A tryptophan, set in a loop near a lysine and an asparagine, was the most distinctive residue of this site on a DUF192 domain-containing protein from a Gammaproteobacteria bacterium. The binder was an antibody Fv. All structures and outcomes here came from prediction, and no affinity was measured.

Target: MLTMMMSSLRGVALALLMSMLPLAVAQSEQILDLASFPRGTLRVESARGPHQFEVWIADDENRQRQGLMYVRDLPANQGMLFINPEPRPSSFWMKNTYIALDMLFIDARGRIVAIYPERKPLSLTPVGPDTPVLGILELRGGEAAARGIRRGDRVVHPAFR

Starting design: VH: EVQLVESGGGLVQPGGSLRLSCSASGFTFSNFIMHWVRQVPGKGLVWISFTNPDGSYTAYADSVRGRFIISRDNAKNTLYLEMNNLRGEDTAVYYCARELPYSPDWGQGTLVTVSS VL: DIQLTQSPDSLAVSLGERATINCKSSQSLQVGNGNTNYLNWYQQRPGQPPRLLIHWASTRASGVPDRFSGSGFGTDFTLTITSLQAEDVAIYYCQQDRSYRLTFGQGTKLEIK

Predicted starting complex, target first:
Amino acid sequence: MLTMMMSSLRGVALALLMSMLPLAVAQSEQILDLASFPRGTLRVESARGPHQFEVWIADDENRQRQGLMYVRDLPANQGMLFINPEPRPSSFWMKNTYIALDMLFIDARGRIVAIYPERKPLSLTPVGPDTPVLGILELRGGEAAARGIRRGDRVVHPAFR
Amino acid sequence: EVQLVESGGGLVQPGGSLRLSCSASGFTFSNFIMHWVRQVPGKGLVWISFTNPDGSYTAYADSVRGRFIISRDNAKNTLYLEMNNLRGEDTAVYYCARELPYSPDWGQGTLVTVSS
Amino acid sequence: DIQLTQSPDSLAVSLGERATINCKSSQSLQVGNGNTNYLNWYQQRPGQPPRLLIHWASTRASGVPDRFSGSGFGTDFTLTITSLQAEDVAIYYCQQDRSYRLTFGQGTKLEIK
């Protein structure tokens, strides 16, 4: 009686393993659902006080390649945080991106080293500082100016020291 | 299932006109830049035009500028190519393509033959 | 516009052997979020539309056999076909989508020797 029940459980585990194989191949050729991105929060400390944002996290190549492509609306308190595996020069653009964005480039210590405001939708002109960065924060276009966020302000998030 | 189906090809005399259609299904058509690309039989692929998602911006290869008009009807999920003043060198299979992050999707193509 | 130049224009390779096709871009295709190389490889068999083999320079498309691989970055890219099969007889194109104004290499015809 007990031995037969244990055999049934092993069969279920094998079936679950077989059902997972197709997903790995299909992911490289699909438009990612924004809901599938990890979520987090961060705070920007400015001279006008703290600003909290809810962010999607883009910490792998596929998520970073897509970013906020195809997004039609981005609330003022939301954004996307791109996290590099290590500090490096980074260039960002607006390919397939329909809304204007502010791009904030952040070093390993959480300092904003460059801000490129109100990037034009669909522009293929890359922007970014020559200095290494660990993170890039994308916000609704004009949001950095409206909040008084400036170069040199600190971004508080677990990704930065 | 994503599908792109071109139609409207055929035989036309030099100086004539033809309108191609591309019917799209299986995705939100109005989200994507759409392209036309052609291939002369036995030759390589050549891009000819694109339009942005709302149709407000278009661009053309020099070989077709002023003769071809790309347009889209997002309510009908259809991309168009109006071809005017056709020449022998416009003989080709015409493909529509969807702009994607990883590579364009392609239709099956429609043959246009310009012959006197 | 971004020009792509393939080499060779044609090659003949024995079954089971290796074929190598090169593509050179007039400007760097490495750009944007994720530092991606926007170079794709297509296979076109006689009478058929192009089939995607490789995207982002080195990522094999779904259903493409392991004998196809892509490499390179910036301006210099390579398609490698190992263990050549009879069904691999086709014209191979590189194509860039760094720009919305897409461009293609002139094609490389692969034949069985």

Binder residues carry the label HC (heavy chain) or LC (light chain), numbered sequentially along each. Unlabelled residues, such as that tryptophan, W93, belong to the target. Each mutant was built on, and compared with, the best design so far.

## Mutant 1

In HC I33→P + LC Y100→F, the isoleucine had grazed N96. The tyrosine had packed against K95, L122 and L124 and hydrogen-bonded to the N96 and L122 backbones.

It would seem that the pair left predicted affinity far lower. No reliable pose emerged. Losing the hydroxyl, or straining CDR-H1 with proline, could have been responsible.

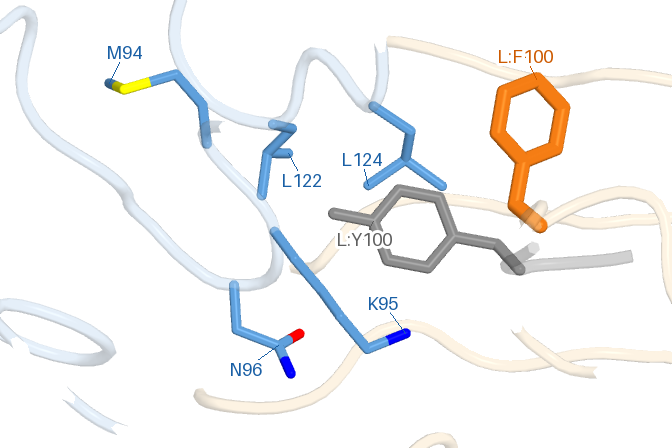
LC Y100→F near K95, N96, L122 and L124, with the old side chain gray, the new one orange and target residues blue. Dashes in these pictures mark polar contacts in a single prediction; some don't hold up in repeat predictions, and the text doesn't count them.

## Mutant 2

HC S30→D + HC E99→D + LC G32→F replaced a serine whose backbone bonded to R72, a glutamate salt-bridged to K95, and a glycine brushing S91 and W93.

The combination seemed to diminish predicted affinity. In a shifted pose, the R72 bond survived and LC F32 gained S91 and F92. HC D99 bonded to N96 instead of K95, perhaps being too short for the salt bridge.

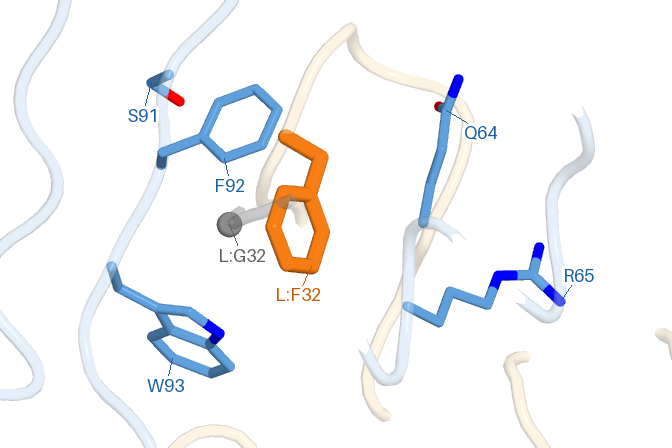
LC G32→F near S91, F92 and W93, with the old binder overlaid on the new pose.

## Mutant 3

Before LC N33→L + LC D97→Q, the asparagine had touched F92 and bonded to the W93 backbone, while the aspartate's backbone bonded to K95.

These mutations rendered the binder neither more nor less potent in the prediction. The pose moved, and LC L33 traded its hydrogen bond for packing against Q64, F82 and F92, possibly an even exchange. LC Q97 kept the K95 bond, which needed no particular side chain.

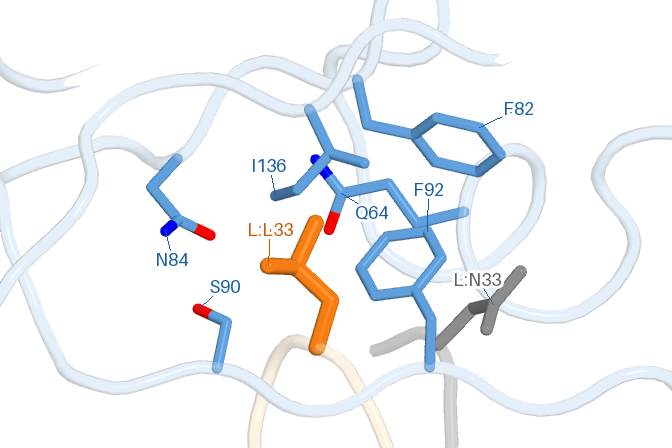
LC N33→L near Q64, F82 and F92, with the old binder overlaid on the new pose.

## Mutant 4

HC Y102→W + LC G34→F + LC D97→S altered a tyrosine lying against E29 and Q30 and bonded to the E29 backbone, a glycine skimming Q64, and the aspartate holding K95.

The modelled interaction benefited, and all three were carried forward. With the pose adjusted, HC W102 lost the hydrogen bond but reached I31, LC F34 covered E61, Q64 and R88, and LC S97 still held K95. LC N33 gained bonds to Q64, N84 and S90. The larger rings plausibly buried more surface, though no mutation was tested alone.

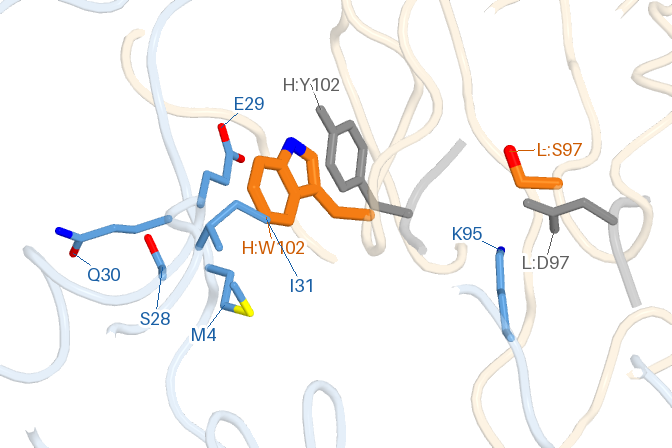
HC Y102→W and LC D97→S, with E29, Q30, I31 and K95.

## Mutant 5

In HC P53→K + LC T36→H + LC Y38→S, the original residues had respectively rested on Y98, hydrogen-bonded to R65 and packed against W93.

This set was predicted to make the binder bind far worse, and no dependable pose was found. Serine probably left W93 less covered, and lysine may have brought positive charge too near R72.

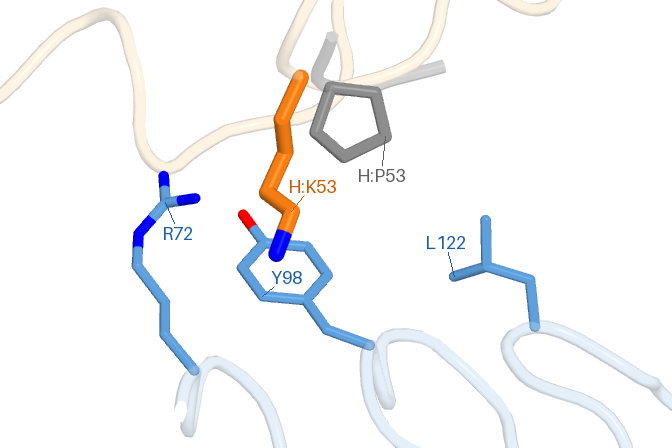
HC P53→K near R72 and Y98, with the variant overlaid on the earlier pose.

## Mutant 6

HC G55→S + LC Q30→L changed two residues without persistent target contacts.

Predicted binding improved, tentatively, and both were kept. Neither new residue made a lasting contact. However, HC N52 and HC Y57 now packed against L122, LC N33 exchanged its Q64 and N84 bonds for the S91 backbone, and LC V31 left P126. The effect was presumably indirect, through loop shape.

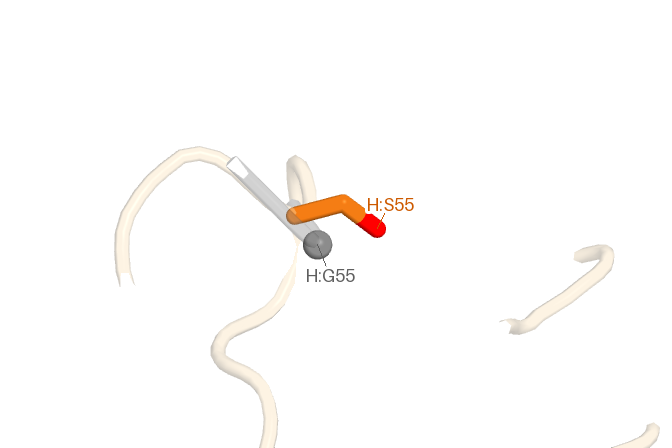
HC G55→S, with no target residue close enough to be drawn.

## Mutant 7

LC G32→Q + LC Y38→L replaced the glycine bordering S91 and the tyrosine against W93.

It would seem that predicted affinity ended up far lower. Both positions kept their neighbours, but the pose shifted and contacts elsewhere with L122, I31 and E29 were lost. Leucine may have supported W93 less well than a flat ring, or the loop may have needed glycine's flexibility.

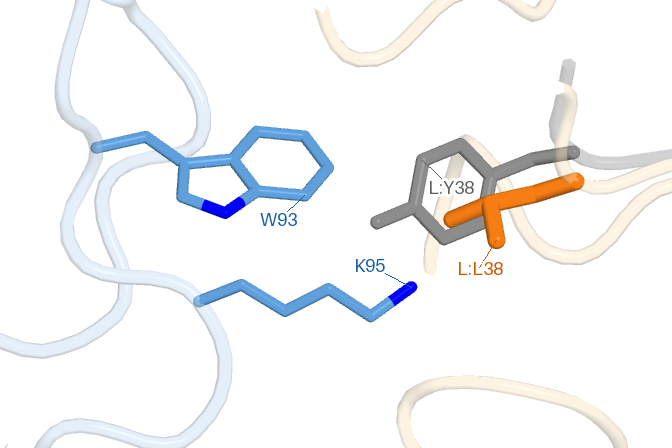
LC Y38→L near W93 and K95, with the old binder overlaid on the new pose.

## Mutant 8

Before HC F32→I + LC F34→I + LC R98→K, the first ring had touched I31 and Y70, and the second E61, Q64 and R65. The arginine had lain against W93 and bonded to the L124 backbone.

The trio seemed to diminish modelled affinity. LC I34 kept its partners, but LC K98 lost the L124 bond, and both HC I32 and HC P101 lost I31. Thinner packing around I31 was one plausible cause.

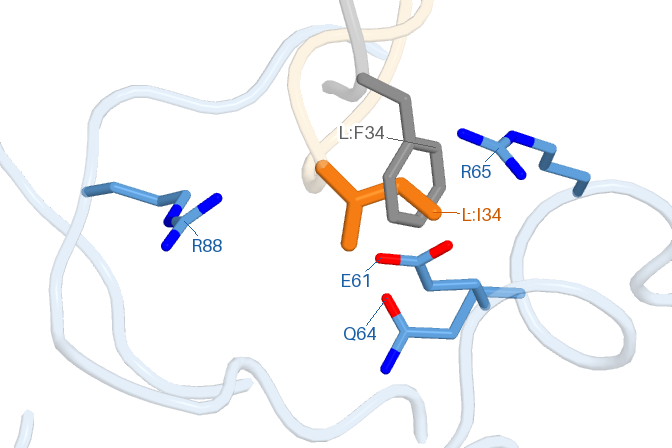
LC F34→I near E61, Q64, R65 and R88.

## Mutant 9

HC P53→L + HC L100→P exchanged the proline on Y98 and the leucine on I31.

The pair rendered the binder far less potent in the prediction. HC L53 added R72, but HC P100 left I31 and only grazed Y70 and N96. HC N52 and HC Y57 lost L122. Removing one proline and adding another probably reshaped both loops.

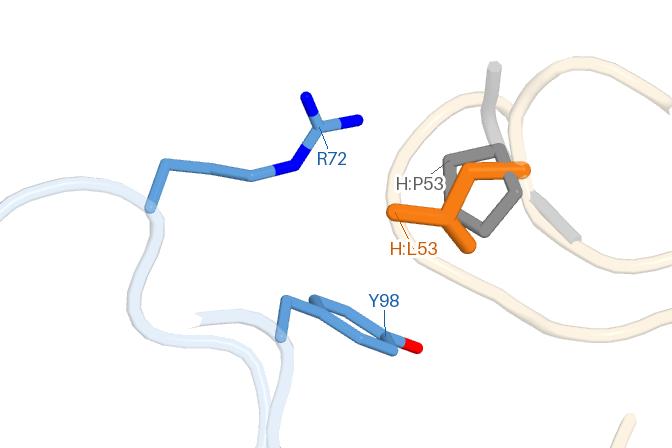
HC P53→L near R72 and Y98.

## Mutant 10

In HC N31→D + LC F34→N + LC Y100→F, the asparagine had bonded to R72 and Y98, the phenylalanine had covered E61, Q64 and R65, and the tyrosine had bridged the N96 and L122 backbones.

The computed interaction suffered. HC D31 formed a salt bridge with R72, and LC N34 gave up R65 while bonding to R88. LC F100 lost both hydrogen bonds and its L122 packing, which may have outweighed those gains.

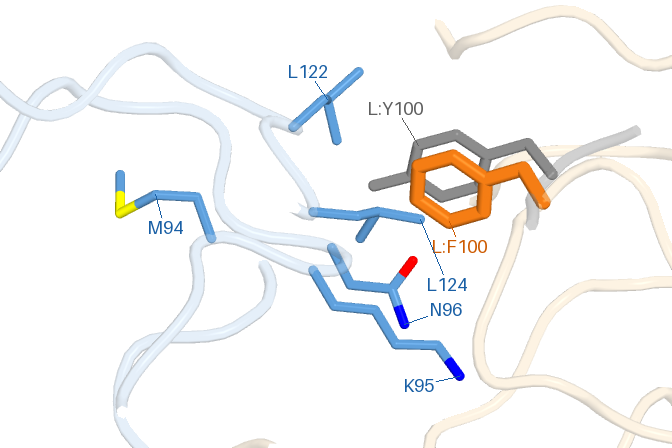
LC Y100→F near K95, N96, L122 and L124.

## Mutant 11

HC Y57→H + HC E99→T + LC R98→K altered the ring on L122, the salt bridge to K95, and the arginine spanning W93 and L124.

The binder was predicted to bind far worse. HC H57 stayed on L122 in a displaced pose, but LC K98 scarcely reached its partners and HC T99 lost K95. As with aspartate earlier, the missing salt bridge was a likely contributor.

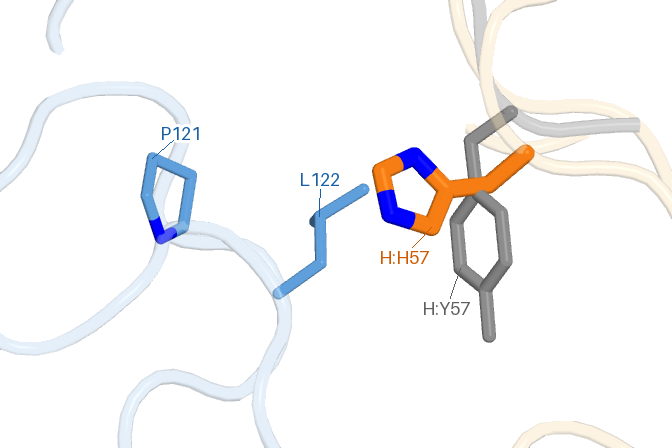
HC Y57→H near P121 and L122.

## Mutant 12

HC S30→Q + LC V31→I + LC R98→F changed the serine bonded to R72 and two residues flanking W93, the arginine also holding L124.

Predicted binding was, tentatively, about unchanged. HC Q30 retained the backbone bond, and LC I31 added S91 and P126. LC F98 stayed on W93 without the L124 bond, suggesting that this bond was dispensable or offset by extra packing.

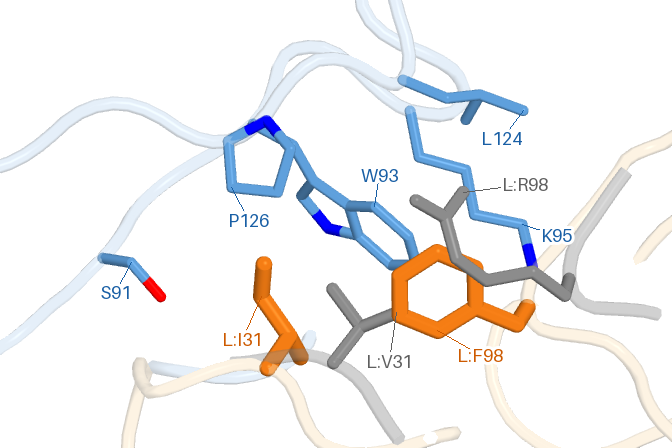
LC V31→I and LC R98→F near S91, W93, L124 and P126.

## Mutant 13

HC F32→L + LC G32→A + LC F34→I replaced the ring on I31 and Y70, the glycine beside S91, and the ring on E61, Q64 and R65.

It would seem that this left predicted affinity far lower. HC L32 lost I31, LC A32 made no lasting contact, and LC I34 lost E61. As in mutant 8, aliphatic side chains apparently covered less than the rings had.

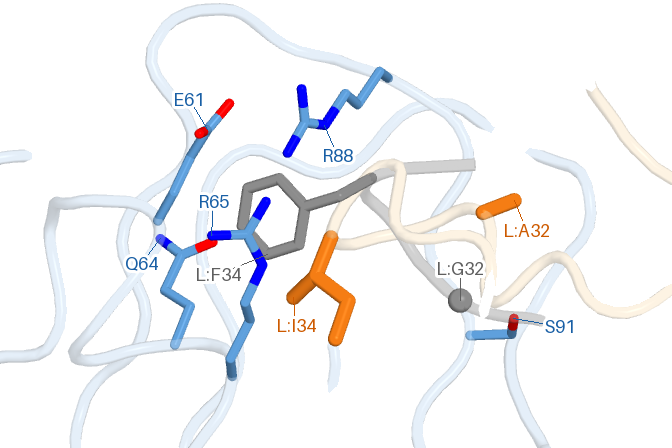
LC F34→I and LC G32→A near E61, Q64, R65 and S91.

## Mutant 14

In HC W102→Y + LC F34→Y + LC Y100→F, the tryptophan had spanned S28 to I31, the phenylalanine had covered E61, Q64 and R65, and the tyrosine had bonded to N96 and L122.

These mutations seemed to diminish predicted affinity greatly. No credible pose remained to explain why, although all three mutants with LC Y100→F had fared worse.

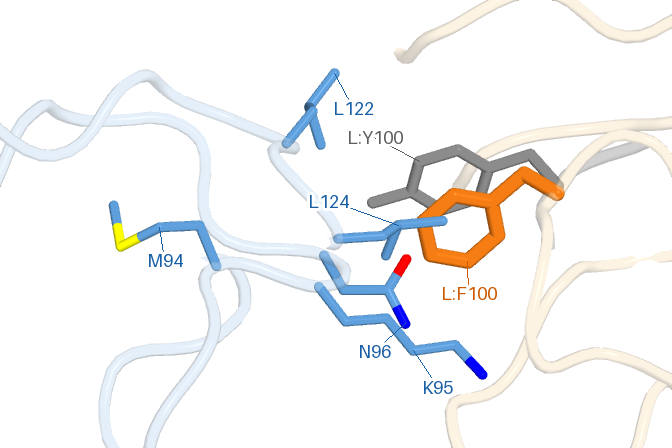
LC Y100→F near K95, N96 and L122, with the variant overlaid on the earlier pose.

## The design and the site

Mutant 6 was the best overall, with a confidently modelled interface and far better predicted binding than the start. It carried HC G55→S + HC Y102→W + LC Q30→L + LC G34→F + LC D97→S.

Final design: VH: EVQLVESGGGLVQPGGSLRLSCSASGFTFSNFIMHWVRQVPGKGLVWISFTNPDSSYTAYADSVRGRFIISRDNAKNTLYLEMNNLRGEDTAVYYCARELPWSPDWGQGTLVTVSS VL: DIQLTQSPDSLAVSLGERATINCKSSQSLLVGNFNTNYLNWYQQRPGQPPRLLIHWASTRASGVPDRFSGSGFGTDFTLTITSLQAEDVAIYYCQQSRSYRLTFGQGTKLEIK

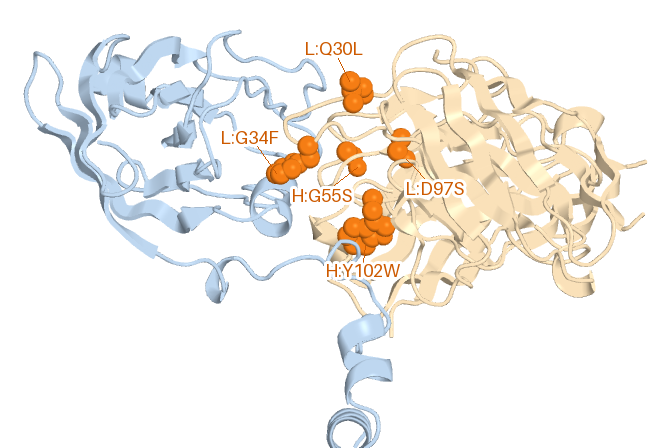
The final complex, with the target pale blue, the binder pale orange and the mutated side chains as orange spheres.

Since mutations always came in groups, preferences at single positions remained inferences. The predictions favored aromatic coverage: LC Y38 against W93, HC F32 and HC W102 around I31, and LC F34 over the E61–R65 helix. They also favored leucine at HC 100, glutamate at HC 99 to reach K95, and the LC Y100 hydroxyl for the N96 and L122 backbones. HC 30 and LC 97, which bonded through their backbones, tolerated other polar residues.

The changes to avoid, by these predictions, were shrinking those rings, shortening the glutamate, removing the hydroxyl, replacing HC P53 or LC G32, and adding prolines to the HC loops.